How does an antibody hold on to a surface crowded with charge? The target is ribonuclease VapC from candidate division MSBL1, and this site mixes acidic and basic side chains with a few nonpolar ones, across helices and loops. A binder must replace the water around those charges with suitable partners while also fitting the surface closely.

Target sequence: MVLVDTTFIIDVMKRVPEAIDKAEELERSSEETRIPTPVIFELCEGIERSDHPIEKWEKVMRVLASFLEAPLNSKHAREAGRKSGRLIREGKALDPINVLIGGMATAEGEFLVTRDGDFERIPGVKVEGY

Starting antibody Fv, heavy and light variable domains: VH: QVQLQQSGADLVRPGASVKLSCTASGFDIKYYPIHWVKQRPEQGLEWIGRIRIKSGSIKYAPKFQDKATLTADTSSNTAYLQLSSLTSEDTAVYYCGRGGGIDSWGQGTTLTVSS VL: DIVMTQSQKLMSTSVGDRVSITCKASQIIDEVVAWYQQKPGQSPKPLIYLASERQTGVPDRFTGSGSGTDFTLTINNVQSDDLADYFCLQYYSYPYTFGAGTKLELK

Predicted complex (target, then binder):
């Protein structure tokens, strides 16, 4: 299984060539691609803050319908909480949603497909760029 | 910290071949596209191509298709640009870069082709 | 190949000014444009991606705008440290292509 983040989904919707190439590569592989539910939170929040929320809702719903979801659970929350607390104590706090996504990736031993450099700062997260 | 460290300046004769290196730290090149870009004095930047090591996918700009060869060695975390049949037109600074839209750049390697 | 045209080769400005650098694509490329700053002897520094998104660590006086074929990099409150060459890049389709650059200098 491979997890994708918000930056990848947005780049695919905007038809960024490197994101499209990565999406096609993932489709050809035997691995399932899943959207973490915290990513769905970020997408929905971004749409409601935007200039054209109704139009963007339709586009995002089509994208979400084409992907399987990975629900956040207690195992993921515990892993993310430990990482967040460590980062805060070290003066290296990151956005809590990114740490939740990173916690899911590390708890499941899965790669995260992203352009966001913050994930490389979360201990144990395996990142696959595009 | 993401860094791309390129090989030092090189002086080569016309007709020779050269292999320029780009060593990554702070990330694994197997999982990111690596781009190469040429810059000549008083000229703009020219995209040479990119390599995706995991899939084996390589793209070249048409003008570099018969000039450049992109390779990599995952064990040393190093990408390579090989240039063949060198001419004075190949005198340039060569950059490696990471990722979509090329969001991280090496420091550049100056190549001089001199008779 | 998509041609990226920066019609302004050289722009003269003063510290504190607002400067707009333009880039035009030979076809519609949506928002798939990046902007770079380059100083002599240095590698290009990423400023903007997807036409309007600032790279991490780039001051907010740098803004990007545009969609389709016409793109603009705006520098508000120009500082002496902003004197450099500026390039656009389309990464909408292969091969990727750069603009020829715009040099920003002091009057």
């Amino acid at each position: 299984m491979v997890l994708v983040d918000t930056t990848f989904i947005i780049d695919v919707m905007k038809r960024v060539p490197e994101a499209i190439d990565k999406a096609e590569e993932l489709e050809r592989s035997s691995e399932e691609t899943r959207i973490p539910t915290p990513v769905i939170f970020e997408l929905c929040e971004g749409i409601e803050r935007s200039d054209h929320p109704i139009e963007k809702w339709e586009k995002v719903m089509r994208v979400l319908a084409s992907f399987l979801e990975a629900p956040l659970n207690s195992k993921h929350a515990r892993e993310a909480g430990r990482k967040s607390g460590r980062l805060i104590r070290e003066g290296k706090a990151l956005d809590p949603i990114n740490v939740l996504i990173g916690g899911m990736a590390t708890a499941e031993g899965e790669f995260l497909v992203t352009r966001d450099g913050d994930f490389e700062r979360i201990p144990g997260v395996k990142v696959e760029g595009y | 910290q993401v860094q791309l460290q390129q090989s030092g300046a090189d002086l080569v004769r016309p007709g020779a071949s050269v292999k320029l290196s780009c060593t990554a730290s702070g990330f694994d090149i197997k999982y990111y596209p690596i781009h190469w870009v040429k810059q000549r004095p008083e000229q703009g930047l020219e995209w040479i191509g990119r390599i995706r090591i995991k899939s084996g996918s390589i793209k070249y700009a048409p003008k570099f298709q018969d000039k450049a060869t992109l390779t990599a060695d995952t064990s040393s975390n190093t990408a390579y640009l090989q240039l063949s049949s060198l001419t004075s037109e190949d005198t340039a600074v060569y950059y490696c870069g990471r990722g979509g839209g090329i969001d991280s750049w090496g420091q550049g390697t100056t190549l001089t082709v001199s008779s | 190949d998509i041609v990226m045209t920066q019609s302004q080769k050289l722009m003269s400005t003063s510290v504190g000014d607002r400067v707009s650098i333009t880039c035009k694509a030979s076809q519609i490329i949506d928002e798939v444009v990046a902007w770079y700053q380059q100083k002599p002897g240095q590698s290009p520094k990423p400023l903007i991606y997807l036409a309007s998104e600032r790279q991490t660590g780039v001051p907010d006086r740098f803004t990007g705008s545009g969609s389709g074929t016409d793109f603009t990099l705006t520098i508000n409150n120009v500082q002496s440290d902003d004197l450099a060459d500026y390039f656009c890049l389309q990464y909408y389709s292969y091969p990727y292509t750069f603009g020829a650059g715009t040099k920003l200098e002091l009057k």

Numbering runs sequentially along each chain, and antibody residues are marked heavy or light. Every structure and binding effect here is a model's computed estimate, and none has been measured.

At the outset, heavy Arg50, Arg52, Lys54 and Arg98 form salt bridges with the target's Glu18, Asp21, Glu128 and Glu120, while light Glu31 pairs with target Lys14. Each round changes the running best, initially this design, and is compared with it.

## Round 1: heavy G99E

Heavy Gly99, in CDR-H3, has no stable contact with the target. What is the expected effect of G99E on binding?

Prediction: Expected to diminish binding. The model cannot settle on a bound arrangement, so no new contacts can be trusted. This version of the loop may need glycine's flexibility or small size. The starting design stays.

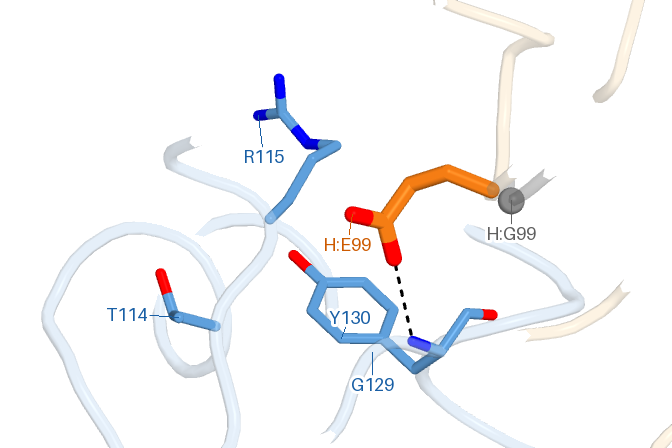
Heavy G99E near target Thr114, Arg115, Gly129 and Tyr130, with the old side chain gray, the new one orange and target residues blue. Throughout, dashed lines are the polar contacts of just the one model drawn; the description keeps to bonds found in a majority of the models.

## Round 2: heavy S57D

Heavy Ser57, in CDR-H2, makes no lasting contact with the target. Briefly, what does S57D do to binding?

Prediction: It improves it. The new aspartate lies near target Asp21, a pairing of like charges that does not explain the gain. It might help organize the arginine-bearing loop around it. S57D is carried forward.

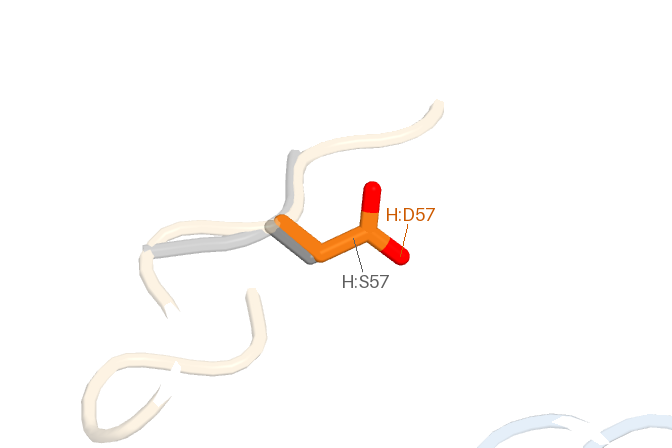
Heavy S57D, with no target residue near enough to draw.

## Round 3: heavy Y31I

Heavy Tyr31, in CDR-H1, rests against target Phe111 and Glu128, and its backbone hydrogen-bonds to that of target Gly129. Does Y31I help, hurt or make no difference?

Prediction: It hurts, badly. The complex can no longer be modelled with confidence. Isoleucine is shorter and branches close to the backbone, so it probably cannot cover the surface that the ring does. Tyrosine stays.

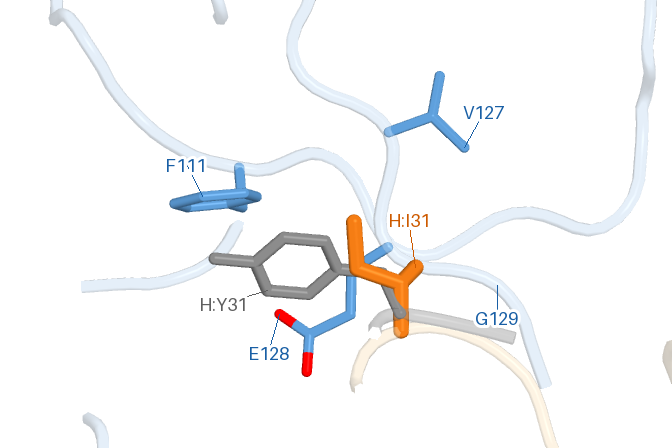
Heavy Y31I beside target Phe111, Val127, Glu128 and Gly129.

## Round 4: heavy Y31I and light S93L

Heavy Tyr31 still meets target Phe111, Glu128 and Gly129, while light Ser93, in CDR-L3, grazes target Pro17. True or false: heavy Y31I with light S93L strengthens binding?

Prediction: False; binding gets much weaker. Again no reliable bound structure emerges. Y31I alone gives a similarly large loss, so all we learn about the leucine is that it does not compensate. Neither change is kept.

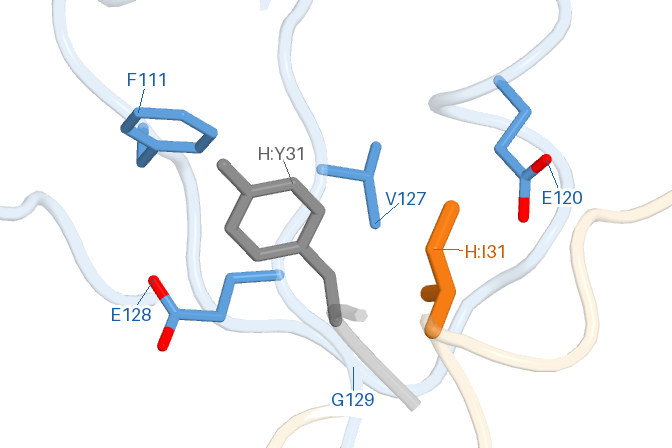
Heavy Y31I with target Phe111, Glu120, Val127, Glu128 and Gly129.

## Round 5: light D30T

Light Asp30, in CDR-L1, brushes target Lys14. Is D30T expected to raise or lower affinity?

Prediction: Expected to do neither. Threonine brushes the lysine just as lightly. The charge at this position seems dispensable, perhaps because neighboring light Glu31 supplies the salt bridge. The running best is unchanged.

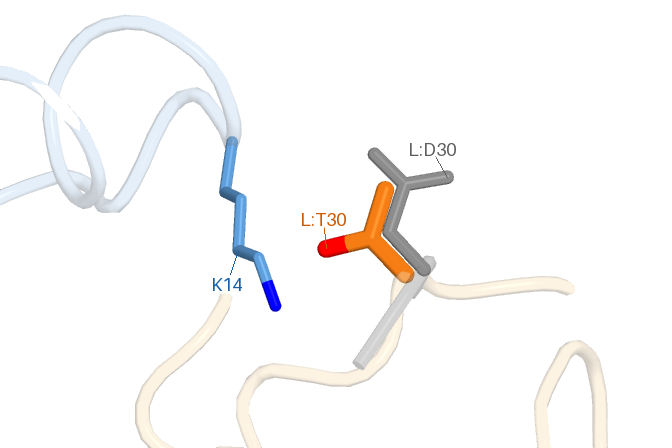
Light D30T beside target Lys14.

## Round 6: heavy I29V and Y31R

In CDR-H1, heavy Ile29 has no regular target contact, while heavy Tyr31 leans on target Phe111 and Glu128 and bonds to the Gly129 backbone. What effect should I29V with Y31R have?

Prediction: Expected to enhance binding. Heavy Arg31 keeps the tyrosine's contacts and adds a salt bridge to target Glu128. Heavy Val29 stays off the target, and the heavy Gly100 backbone gains a hydrogen bond to target Arg115. Arginine's reach and charge plausibly suit a spot that is both aromatic and acidic, though neither change is tested alone. Both are carried forward.

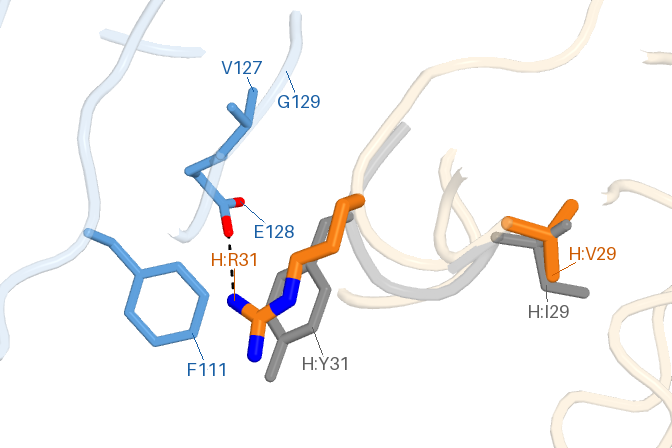
Heavy Y31R and I29V with target Phe111, Val127, Glu128 and Gly129.

## Round 7: light V32L

Light Val32, in CDR-L1, sits against target Val16. In short, how does V32L affect binding?

Prediction: It improves it. Leucine meets the same valine, and its extra length may fill this nonpolar patch more snugly. The gain comes even though heavy Pro33 loses contact with target Glu18. V32L joins the running best.

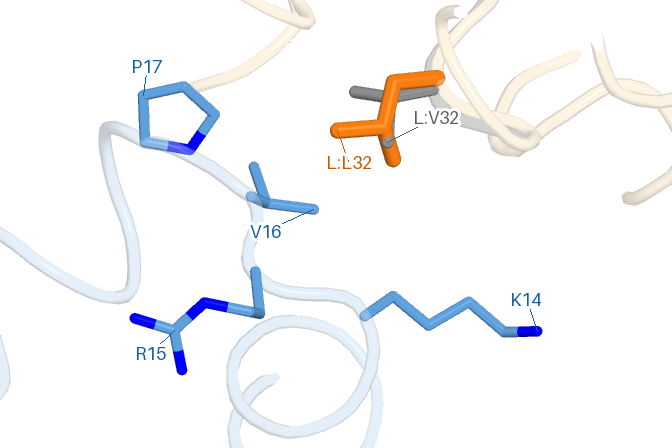
Light V32L among target Lys14, Arg15, Val16 and Pro17.

## Round 8: light L50G

Light Leu50, in CDR-L2, lies against target Lys14. How does L50G rate: helpful, harmful or neutral?

Prediction: Harmful. Glycine keeps no hold on the target, and light Tyr91 loses target Val16, although heavy Arg52 gains contact with target Asp21. Lysine has a long hydrocarbon stem, and the leucine probably covers it while supporting nearby packing. Leucine stays.

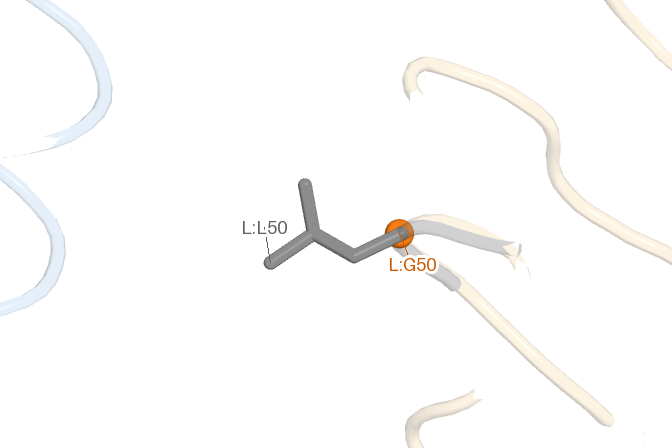
Light L50G, with the old binder laid onto the new pose and no target residue near enough to draw.

## Round 9: heavy G99E

In the current running best, heavy Gly99 just reaches target Tyr130. True or false: G99E strengthens binding in this setting?

Prediction: False; binding is essentially unchanged. The glutamate settles against target Arg115 without forming a salt bridge, while heavy Gly100 loses a backbone hydrogen bond to target Tyr130. These effects may cancel. The contrast with round 1 suggests that tolerance here depends on the rest of the antibody. Glycine stays.

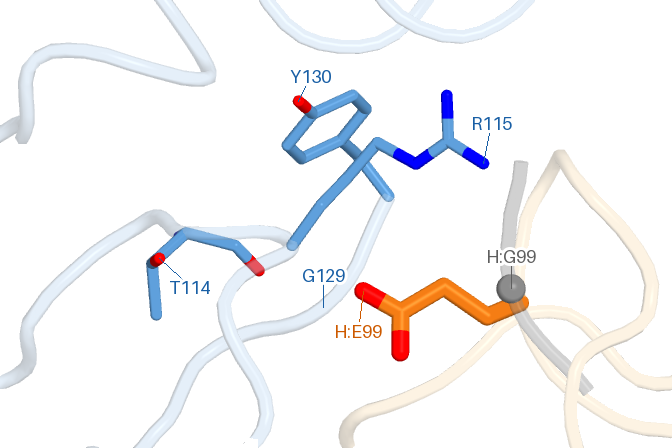
Heavy G99E with target Thr114, Arg115, Gly129 and Tyr130.

## Round 10: light Y96E

Light Tyr96, in CDR-L3, now has only glancing contact with target Pro17 and Glu18. Should Y96E enhance affinity or reduce it?

Prediction: Expected to reduce it. The new carboxylate sits close to target Glu18. Repulsion, perhaps along with the loss of the ring, likely outweighs a hydrogen bond gained between heavy His35 and that same glutamate. The change is dropped.

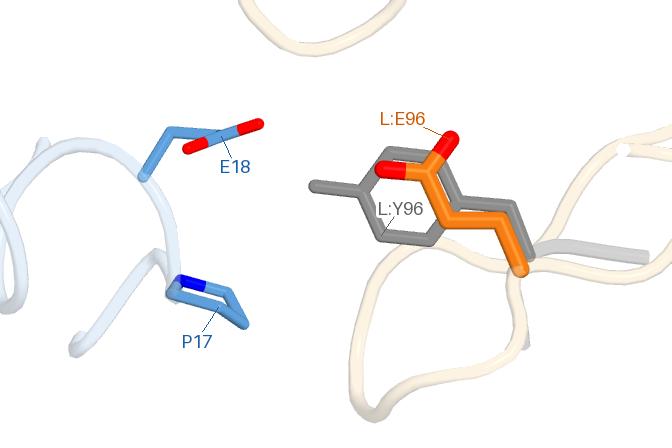
Light Y96E beside target Pro17 and Glu18.

## Round 11: light S93I

Light Ser93 skims target Pro17 from CDR-L3. What is S93I expected to do to binding?

Prediction: Expected to have essentially no effect. Isoleucine makes the same faint contact, so its added nonpolar surface apparently finds little to bury. Serine is retained.

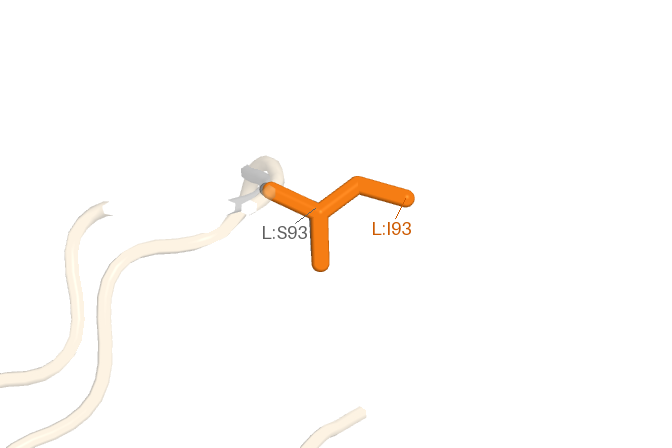
Light S93I, with no target residue close enough to show.

## Round 12: heavy I102P

Heavy Ile102, in CDR-H3, does not consistently meet the target. Briefly, what about I102P and binding?

Prediction: Binding improves. Proline also stays off the target, and heavy Gly100 loses its backbone hydrogen bond to target Tyr130, so the contacts do not account for the result. Proline may stiffen this glycine-rich loop in a useful shape. I102P is carried forward.

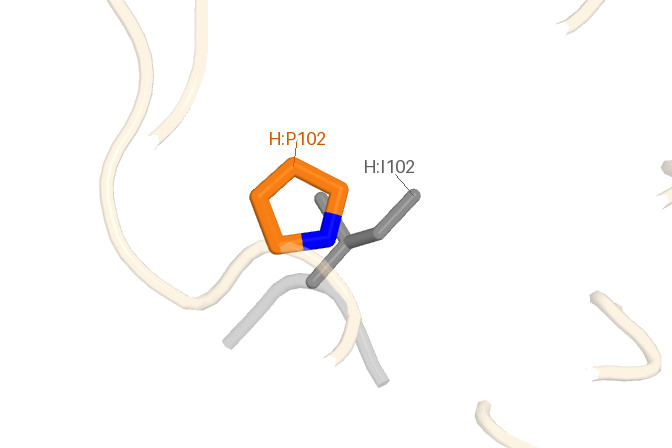
Heavy I102P, with no target residue within drawing range.

## Round 13: heavy R31N and light Y92Q

Heavy Arg31 contacts target Phe111, forms a salt bridge with Glu128 and bonds to the Gly129 backbone. Light Tyr92, in CDR-L3, grazes target Pro17. Do heavy R31N and light Y92Q together help, hurt or leave binding alone?

Prediction: They hurt, by a wide margin. Heavy Asn31 keeps the backbone bond and touches target Glu128, but loses the salt bridge and Phe111. Light Gln92 still grazes target Pro17. Heavy Tyr32 loses target Val127, and light Leu50 shifts from target Lys14 to Arg115. Asparagine's short reach is a plausible cause, echoing isoleucine, but the two changes cannot be separated. Both are discarded.

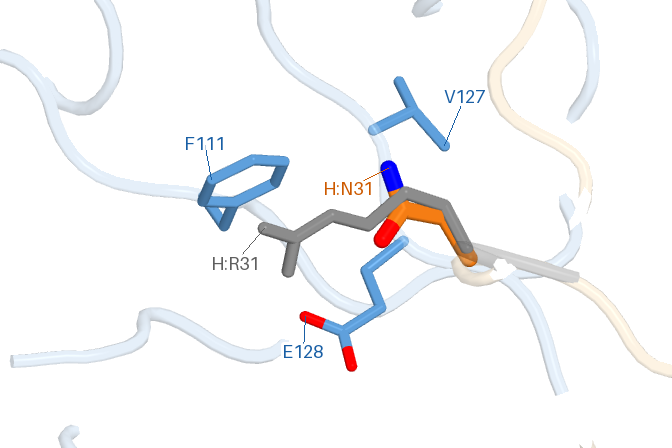
Heavy R31N near target Phe111, Val127 and Glu128.

## Round 14: heavy R31Y, Y32F and G101Y, and light Y49T

Heavy Arg31 engages target Phe111, Glu128 and Gly129. Heavy Tyr32 hydrogen-bonds to target Glu120 and lies against Val127 and Gly129. Heavy Gly101, in CDR-H3, has no steady partner, and framework residue light Tyr49 rests on target Arg115. True or false: heavy R31Y, Y32F and G101Y with light Y49T strengthen binding?

Prediction: True, binding improves. Heavy Tyr31 gives up the salt bridge but still contacts all the same residues. Heavy Phe32 trades the hydrogen bond for packing against target Glu120 and keeps Val127 and Gly129, which heavy Pro33 now meets too. Heavy Tyr101 makes no firm contact, and light Thr49 only brushes target Arg115. Closer CDR-H1 packing may contribute, but no single change can be credited. All four are kept.

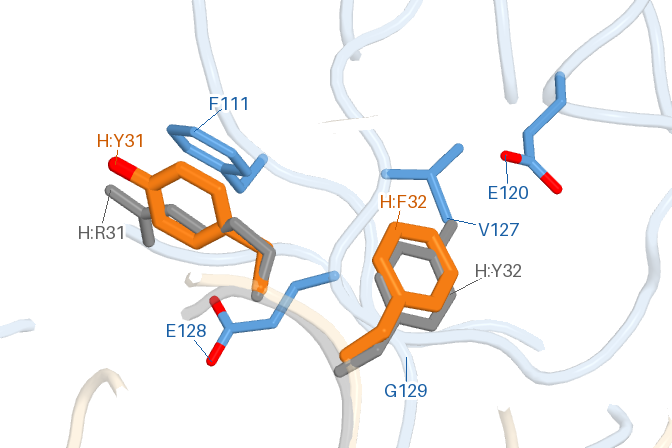
Heavy R31Y and Y32F with target Phe111, Glu120, Val127, Glu128 and Gly129.

## The resulting design

Round 14 gives the best design overall, with a confidently modelled interface and predicted binding far better than the start. It carries heavy I29V, Y32F, S57D, G101Y and I102P, plus light V32L and Y49T. Heavy position 31 is back to tyrosine.

Final sequences: VH: QVQLQQSGADLVRPGASVKLSCTASGFDVKYFPIHWVKQRPEQGLEWIGRIRIKSGDIKYAPKFQDKATLTADTSSNTAYLQLSSLTSEDTAVYYCGRGGYPDSWGQGTTLTVSS VL: DIVMTQSQKLMSTSVGDRVSITCKASQIIDELVAWYQQKPGQSPKPLITLASERQTGVPDRFTGSGSGTDFTLTINNVQSDDLADYFCLQYYSYPYTFGAGTKLELK

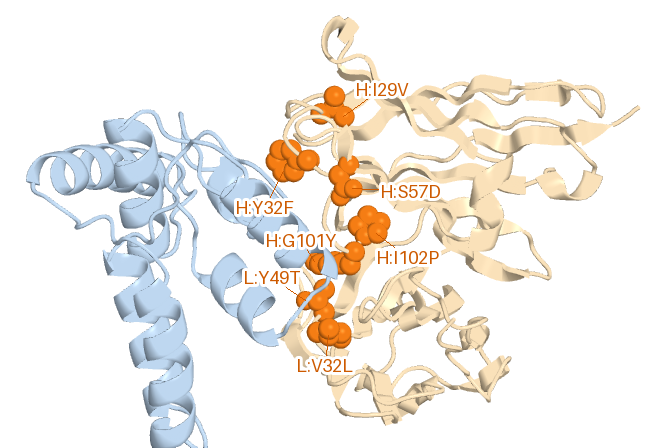
The whole final complex, with the target pale blue, the binder pale orange and side chains that differ from the start as orange spheres.

## What does this target want from a binder?

The predictions favor a long or aromatic side chain at heavy 31, tyrosine or arginine, that reaches target Phe111 and Glu128 while the backbone bonds to Gly129. Beside it, an aromatic heavy 32 covers target Val127 and Gly129. On the light chain, they favor leucines at 32 and 50, against target Val16 and Lys14.

Charged partners frame this packing: heavy Arg50 and Arg52 for target Glu18 and Asp21, heavy Lys54 for Glu128, heavy Arg98 for Glu120, and light Glu31 for Lys14. Light Tyr94 adds hydrogen bonds to target Glu18 and Asp21. These persist from start to finish, though none is tested by substitution. Heavy Asp57 and Pro102 are also favored, possibly for shaping their loops.

The predictions argue against isoleucine, and probably asparagine, at heavy 31, against stripping the side chain from light 50, and against an acid at light 96 next to target Glu18. Glutamate at heavy 99 is neutral at best, and the single changes at light 30 and 93 offer no expected gain.